# Substitutions in a minibinder against ceramide-1-phosphate transfer protein

The surface that the binder covered on therian ceramide-1-phosphate transfer protein was mostly helical, with exposed nonpolar side chains lying among charged ones. The binder was a helical miniprotein of 91 residues.

Target sequence: MLLLQVYFCLWLRGAMADEQADFNLKVVLISFKQCLNEKEEVLMDPYITGWKGLVRFLNNLGTIFSFISKDVIAKIQIMERFRSSDQKDHYSSLQAMVQYEMDNKLVDLQKRSEHPDSGCRTILRLHRALHWLQMFLEGLRTSQEDCKTSVLCTDSYNTTLANYHPWLIRKAVTVAFCTLPSRNAFLETMNVGPPEEAVEMLNEAMPFICQVYQITQKLFEEHSLLDLP

Starting binder sequence: GPDTPEEIKAKKKLLLDFFEDIKSFVNKYFPDDPILLGLVAETEKKLEKYKDSMTVKQLASVVISLLRQAMAANPKFLSKFNEEGGKYYPN

At the start, binder helix 1 lay along the target stretch from Trp167 to Cys178, while helices 3 and 4 also met the target's N-terminal segment. All structures and effects on binding were computed predictions, not measurements. Each round was built on the current lead, the best design up to that point, and compared with it.

## Round 1: Asn82 to His, Tyr89 to Trp

Binder Asn82, in helix 4, grazed target Gln5. Tyr89, in the binder's C-terminal loop, rested on target Trp167 and hydrogen-bonded to Arg170. With His and Trp in their places, predicted affinity was about unchanged, and neither was kept.

His82 hydrogen-bonded to target Gln5, whereas Trp89 only brushed Arg170, so a gain may have offset a loss.

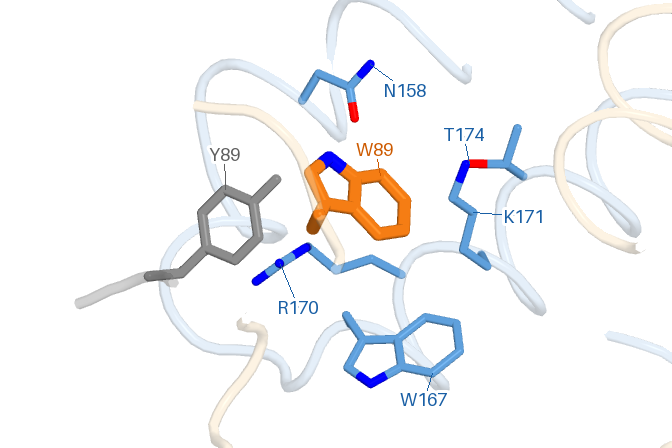
Tyr89 to Trp near target Trp167 and Arg170, with the old binder laid onto the new pose (old side chain gray, new one orange, target residues blue). In every panel, a dashed line is a polar contact in that particular model; some don't hold up in repeat predictions, and the text doesn't count them.

## Round 2: Gly1 to Asn

The binder's first residue, Gly1, made a backbone hydrogen bond to target Lys148. The Asn variant scored level with the start and was set aside. Asn1 only skimmed target Lys148 and a few other residues, suggesting that the original bond mattered little.

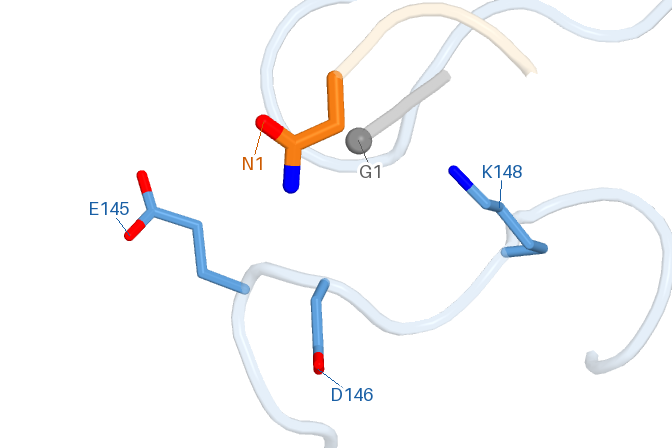
Gly1 to Asn beside target Glu145, Asp146 and Lys148.

## Round 3: Lys11 to Ile, Phe18 to Glu

In binder helix 1, Lys11 hydrogen-bonded to target Ser150 and touched Cys178, while Phe18 lay against target Lys171 and Val175. Replacing them with Ile and Glu was expected to hurt binding, and the start remained the current lead.

The variant could not be placed reliably on the target. A carboxylate against nonpolar surface is a plausible cause, although Ile11 may have contributed.

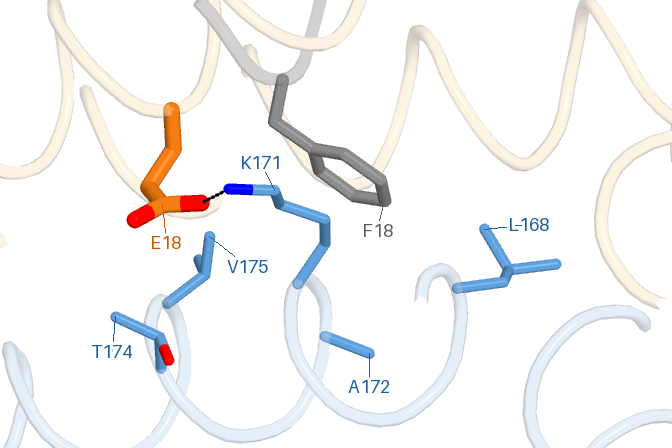
Phe18 to Glu with target Leu168, Lys171, Ala172 and Val175.

## Round 4: Arg68 to Gln, Pro90 to Phe

Arg68, in binder helix 3, leaned on target Leu12 and bonded to its backbone. Pro90, in the binder's C-terminal loop, had no lasting contact. Gln and Phe together were predicted to boost binding, and this variant became the current lead.

The binder shifted, with Gln68 hydrogen-bonding to target Ser66 and Phe90 settling against target Asp71, His165 and Ile169. Binder Ile64 also reached target Phe67 and Ala172. The ring may have anchored a loose tail, but neither substitution was tested alone.

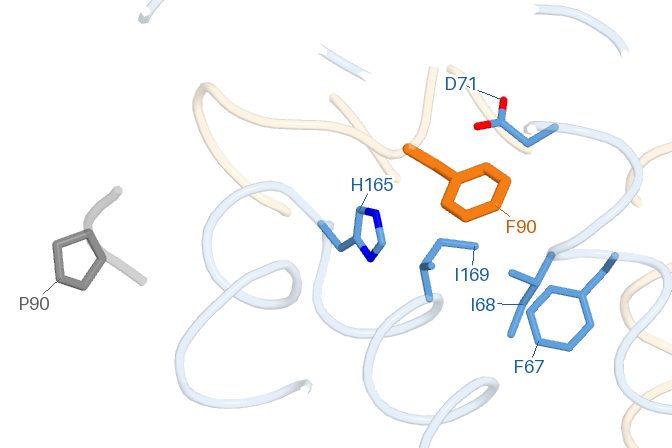
Pro90 to Phe among target Phe67, Asp71, His165 and Ile169, with the old binder laid onto the new pose.

## Round 5: Ile22 to Val, Ala60 to Tyr, Gln68 to Leu

Ile22, in binder helix 1, lightly touched target Leu168. In helix 3, Ala60 just reached target Ile64, Val175 and Thr179, and Gln68 bonded to target Ser66. With Val, Tyr and Leu substituted, predicted affinity decreased sharply, and the set was dropped.

No dependable pose emerged. Tyr may have been too bulky for position 60, and a Leu side chain cannot replace the hydrogen bond of Gln.

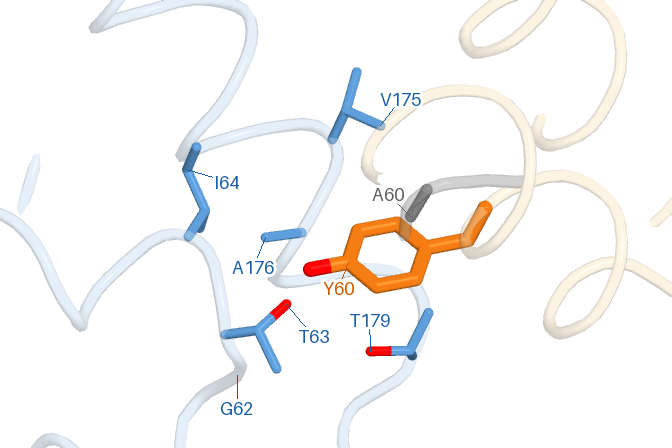
Ala60 to Tyr with target Ile64, Val175, Ala176 and Thr179.

## Round 6: Ser61 to Leu

Ser61, in binder helix 3, made marginal contact with target Ile64. Leu left the design about as likely to bind, by the model, and was not retained. It did nestle against target Ile64, but that added contact apparently counted for little.

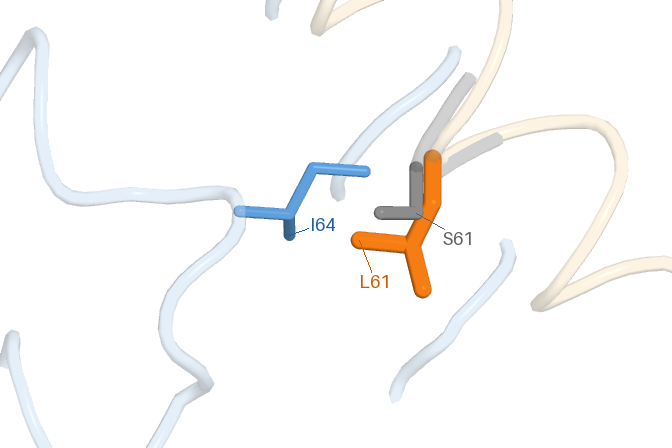
Ser61 to Leu next to target Ile64.

## Round 7: Asp17 to Tyr, Glu84 to Trp

Asp17, in binder helix 1, grazed target Lys171, and Glu84, in helix 4, grazed target Trp167. The variant with Tyr and Trp scored far below the current lead and was discarded.

Its placement was uncertain, and the faint original contacts do not explain so large a drop. Added bulk or lost negative charge near a basic surface could be responsible.

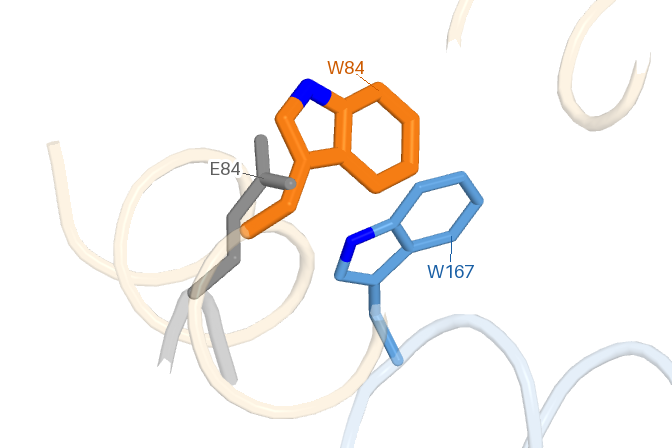
Glu84 to Trp near target Trp167, with the variant laid onto the earlier design's pose.

## Round 8: Tyr89 to Gly

In the current lead, loop residue Tyr89 shared a backbone-to-backbone hydrogen bond with target Tyr164. Changing it to Gly was predicted to diminish binding, so Tyr stayed.

Gly89 held no stable contact, and the binder moved. It gained some contacts elsewhere but lost others, including that of Phe18 with target Ala172. Glycine's flexibility may have loosened the loop.

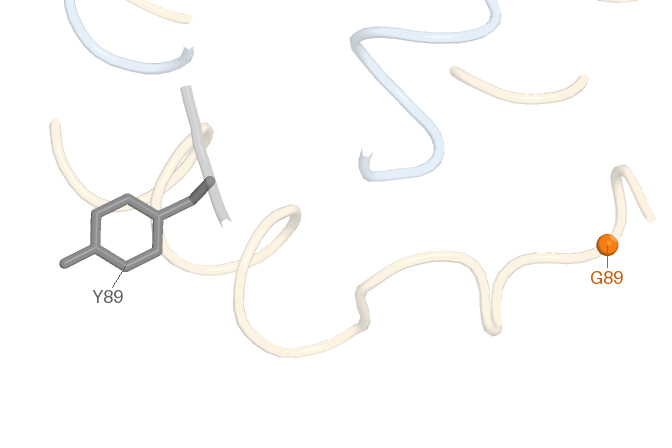
Tyr89 to Gly, with the old binder laid onto the new pose.

## Round 9: Asp21 to Phe, Phe90 to Gln

Asp21, in binder helix 1, lay on target Trp167 and formed a salt bridge with Lys171. Binder Phe90 sat against target Asp71, His165 and Ile169. Substituting Phe and Gln made binding less likely, by the model, and neither went forward.

In a shifted pose, Phe21 still touched target Trp167, but the salt bridge was gone and Gln90 found no consistent partner. Either loss could account for the decline.

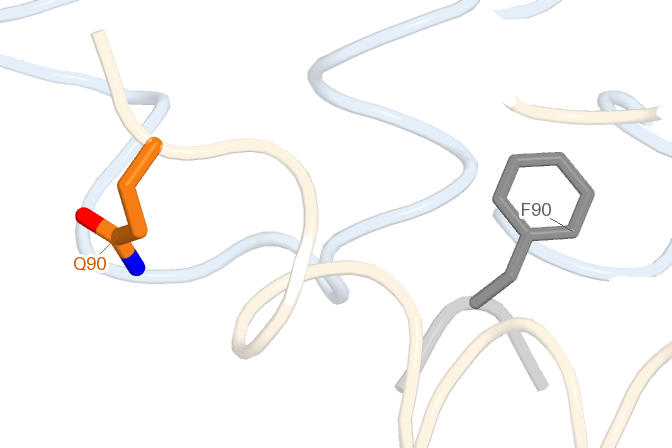
Phe90 to Gln, with the old binder laid onto the new pose.

## Round 10: Asp21 to Phe, Ile64 to Asn

Asp21, the partner of target Lys171, again became Phe. Asn replaced binder Ile64, which reached from helix 3 to target Ile64, Phe67, Ala172 and Val175. The pair was expected to hurt binding severely and was rejected.

The model gave no reliable pose. The drop exceeded that of round 9, which also carried Phe21, suggesting that a polar amide suited this nonpolar patch poorly.

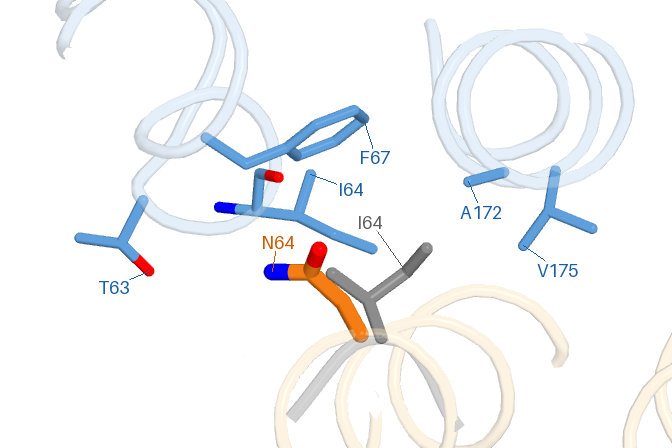
Binder Ile64 to Asn among target Ile64, Phe67, Ala172 and Val175, with the variant laid onto the earlier design's pose.

## Round 11: Phe18 to Glu, Glu84 to Thr, Tyr88 to Leu

Binder Phe18 covered target Leu168, Lys171, Ala172 and Val175. Glu84 skimmed target Trp167, and loop residue Tyr88 rested on target Asn163 and Tyr164. With Glu, Thr and Leu installed, predicted affinity fell steeply, and the current lead stood.

The bound arrangement was unresolved. Both variants carrying Glu18 had fared poorly, consistent with a cost for burying charge, though neither isolated it.

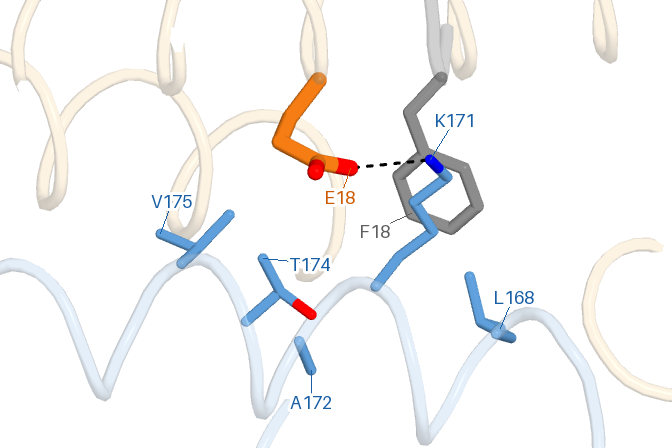
Phe18 to Glu beside target Leu168, Lys171, Ala172 and Val175.

## Round 12: Leu15 to Ile

Leu15, in binder helix 1, sat against target Val175. Exchanging it for its isomer Ile greatly increased predicted affinity, and the variant became the current lead.

Ile15 kept the same partner, while binder Leu14 gained contact with target Thr174 and binder Val56 with target Cys178. Branching nearer the backbone may have seated the helices more snugly, although these modest changes do not fully explain the size of the gain.

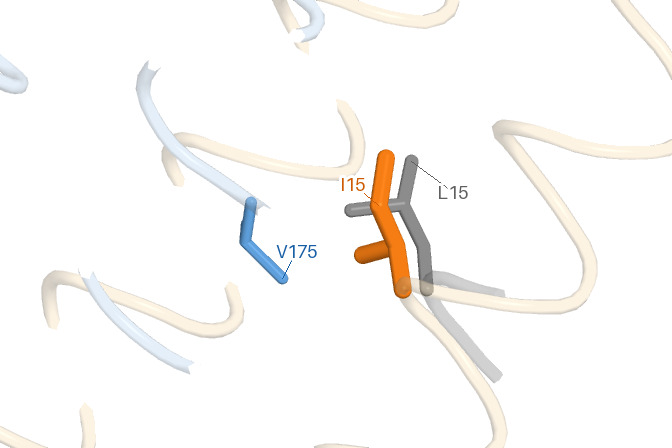
Leu15 to Ile against target Val175.

## Round 13: Pro2 to Trp, Tyr89 to Asp

At opposite ends of the binder, Pro2 just reached target Lys148, and Tyr89 by now only brushed target Tyr164. Trp and Asp had little net effect on predicted binding and were not adopted.

Trp2 stayed peripheral. Asp89 formed a salt bridge with target Arg125, but binder Asn91 lost its backbone hydrogen bond to target Arg121, perhaps an even trade.

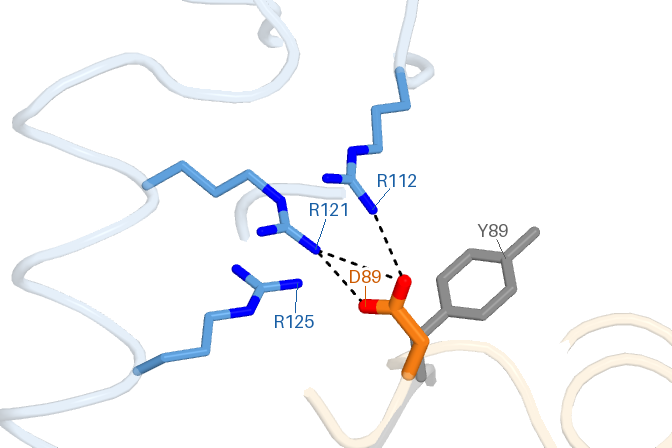
Tyr89 to Asp with target Arg112, Arg121 and Arg125.

## Round 14: Lys57 to Arg, Ala60 to Glu, Glu84 to Arg

In binder helix 3, Lys57 leaned on target Thr179, and Ala60 lay at the edge of target Ile64, Val175 and Thr179. Glu84 now rested on target Trp167. The variant with Arg, Glu and Arg scored below the current lead and was left behind.

Arg57 and Glu60 both hydrogen-bonded to target Thr179, but Arg84 disengaged and binder Val56 lost target Cys178. Glu60 also pressed against target Ile64, Val175 and Ala176, where stripping water from its charge may have cost more than the new bonds returned.

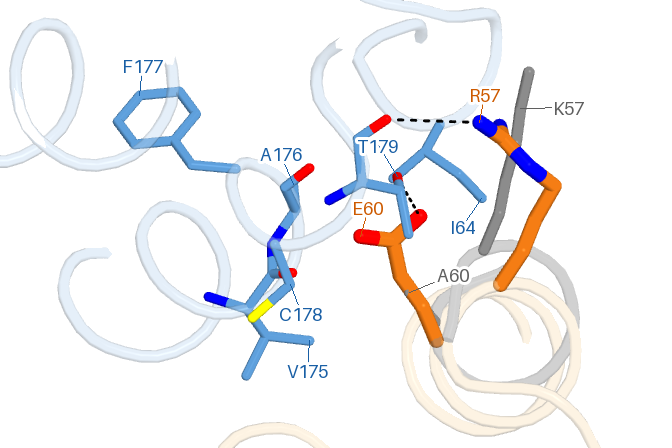
Ala60 to Glu and Lys57 to Arg near target Ile64, Val175, Ala176 and Thr179.

## Round 15: Leu14 to Ser, Phe90 to Arg

Leu14, in binder helix 1, covered target Thr174 and Val175, while Phe90 fitted among target Phe67, Asp71, His165 and Ile169. Ser and Arg were predicted to diminish binding greatly, and both were dropped.

The pose changed, leaving Ser14 without a stable contact and Arg90 close to target Arg170. Lost nonpolar packing and repulsion between positive charges probably combined.

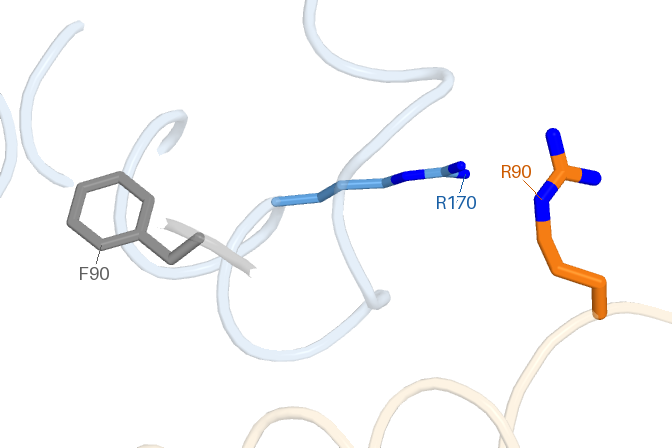
Phe90 to Arg near target Arg170, with the old binder laid onto the new pose.

## Round 16: Lys11 to Glu, Phe81 to Leu, Phe90 to Tyr

Binder Lys11 touched target Cys178 and bonded to its backbone. Phe81, in helix 4, lay on target Leu168 and Ile169, and Phe90 occupied its site by target His165. With Glu, Leu and Tyr, predicted affinity held roughly steady, so the current lead was unchanged.

Glu11 still touched target Cys178, Leu81 added target Pro166, and Tyr90 kept only target His165. Binder Gln68 lost its bond to target Ser66. The conservative replacements at 81 and 90 may have preserved enough packing.

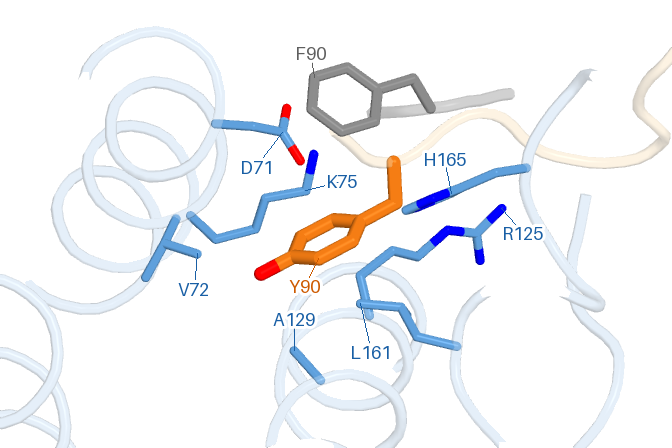
Phe90 to Tyr with target Asp71, Lys75, Arg125 and His165.

## Round 17: Phe25 to Tyr, Phe81 to Asn, Phe90 to Leu

Phe25, in binder helix 1, grazed target Leu168, while Phe81 and Phe90 held their contacts around target Ile169. The variant with Tyr, Asn and Leu scored on a par with the current lead and was not carried forward.

Tyr25 settled on target Leu168, and Asn81 bonded to that residue's backbone while touching target Pro166 and Trp167. Leu90 made only glancing contacts. Added packing, including binder Leu78 on target Leu168 and Ile169, may have compensated.

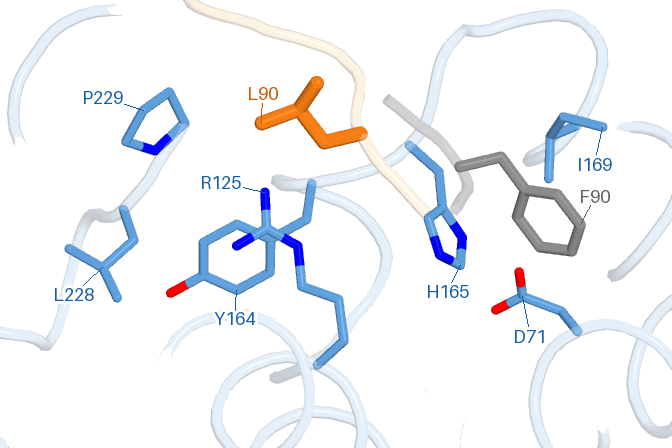
Phe90 to Leu near target Arg125, Tyr164, His165 and Ile169.

## Round 18: Leu67 to Phe, Phe81 to Ile, Tyr89 to Ser

Leu67, in binder helix 3, scarcely reached target Ala172. Phe81 lay on target Leu168 and Ile169, and Tyr89 brushed target Tyr164. Phe, Ile and Ser together were expected to help binding, and all were kept.

Binder Phe67 spread across target Phe67, Leu168, Ile169 and Ala172. Ile81 added target Pro166, while Ser89 stayed peripheral. Gln68 gained hydrogen bonds to the backbone of target Thr63 and Ile64, although Lys11 lost its bond to target Cys178. Fuller coverage of the nonpolar patch is a likely reason, but the credit belongs to the set.

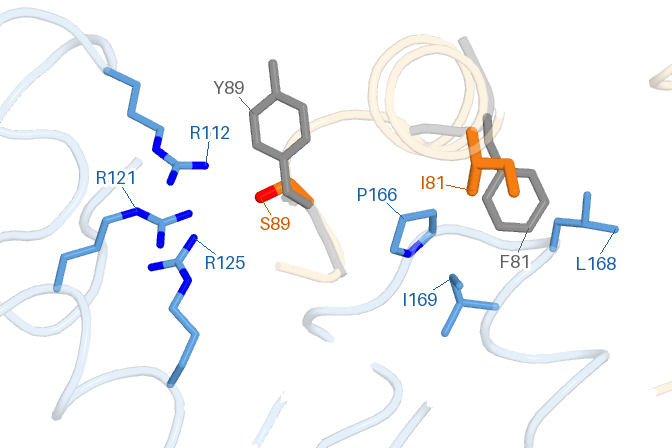
Phe81 to Ile and Tyr89 to Ser with target Arg121, Arg125, Pro166, Leu168 and Ile169.

## The resulting design

The round 18 variant ranked best overall, with predicted binding far above the start. It carried Leu15 to Ile, Leu67 to Phe, Arg68 to Gln, Phe81 to Ile, Tyr89 to Ser and Pro90 to Phe, and its interface was modelled with confidence.

Final binder sequence: GPDTPEEIKAKKKLILDFFEDIKSFVNKYFPDDPILLGLVAETEKKLEKYKDSMTVKQLASVVISLFQQAMAANPKFLSKINEEGGKYSFN

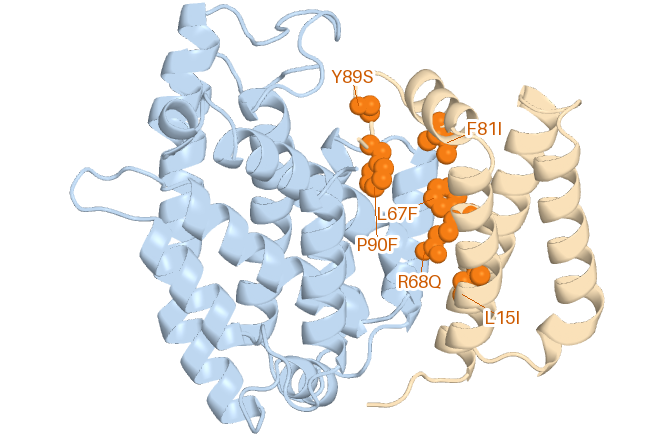
The whole final complex, with the target pale blue, the binder pale orange and side chains that differ from the start as orange spheres.

## What the target wants from a binder

The predictions favored close nonpolar coverage of target Leu168, Ile169, Ala172 and Val175, extending to target Ile64 and Phe67. The binder supplied it through aliphatic side chains at 14, 15 and 64 and aromatic rings at 18 and 67. Shape appeared to matter, since Ile15 gave the only gain traced to a single substitution. Binder position 81 was more permissive, accepting Leu, Ile or Asn in combinations.

Around this core, the favored designs placed Asp21 against target Lys171 and Gln68 beside target Ser66. Phe90 tied the binder's tail to the site around target His165. Tyr or Leu at 90 appeared in neutral variants, and Gln or Arg in variants with lower predicted affinity. Binder position 89 tolerated varied side chains, but not Gly.

The predictions argued against polar or charged residues at binder positions 14, 18 and 64, bulk or charge at 60, and replacement of Asp21 or Glu84, although all these cautions rest on combined substitutions. Extra contacts at the rim did not by themselves raise predicted affinity, and the model favored designs that kept the nonpolar core intact and closely fitted.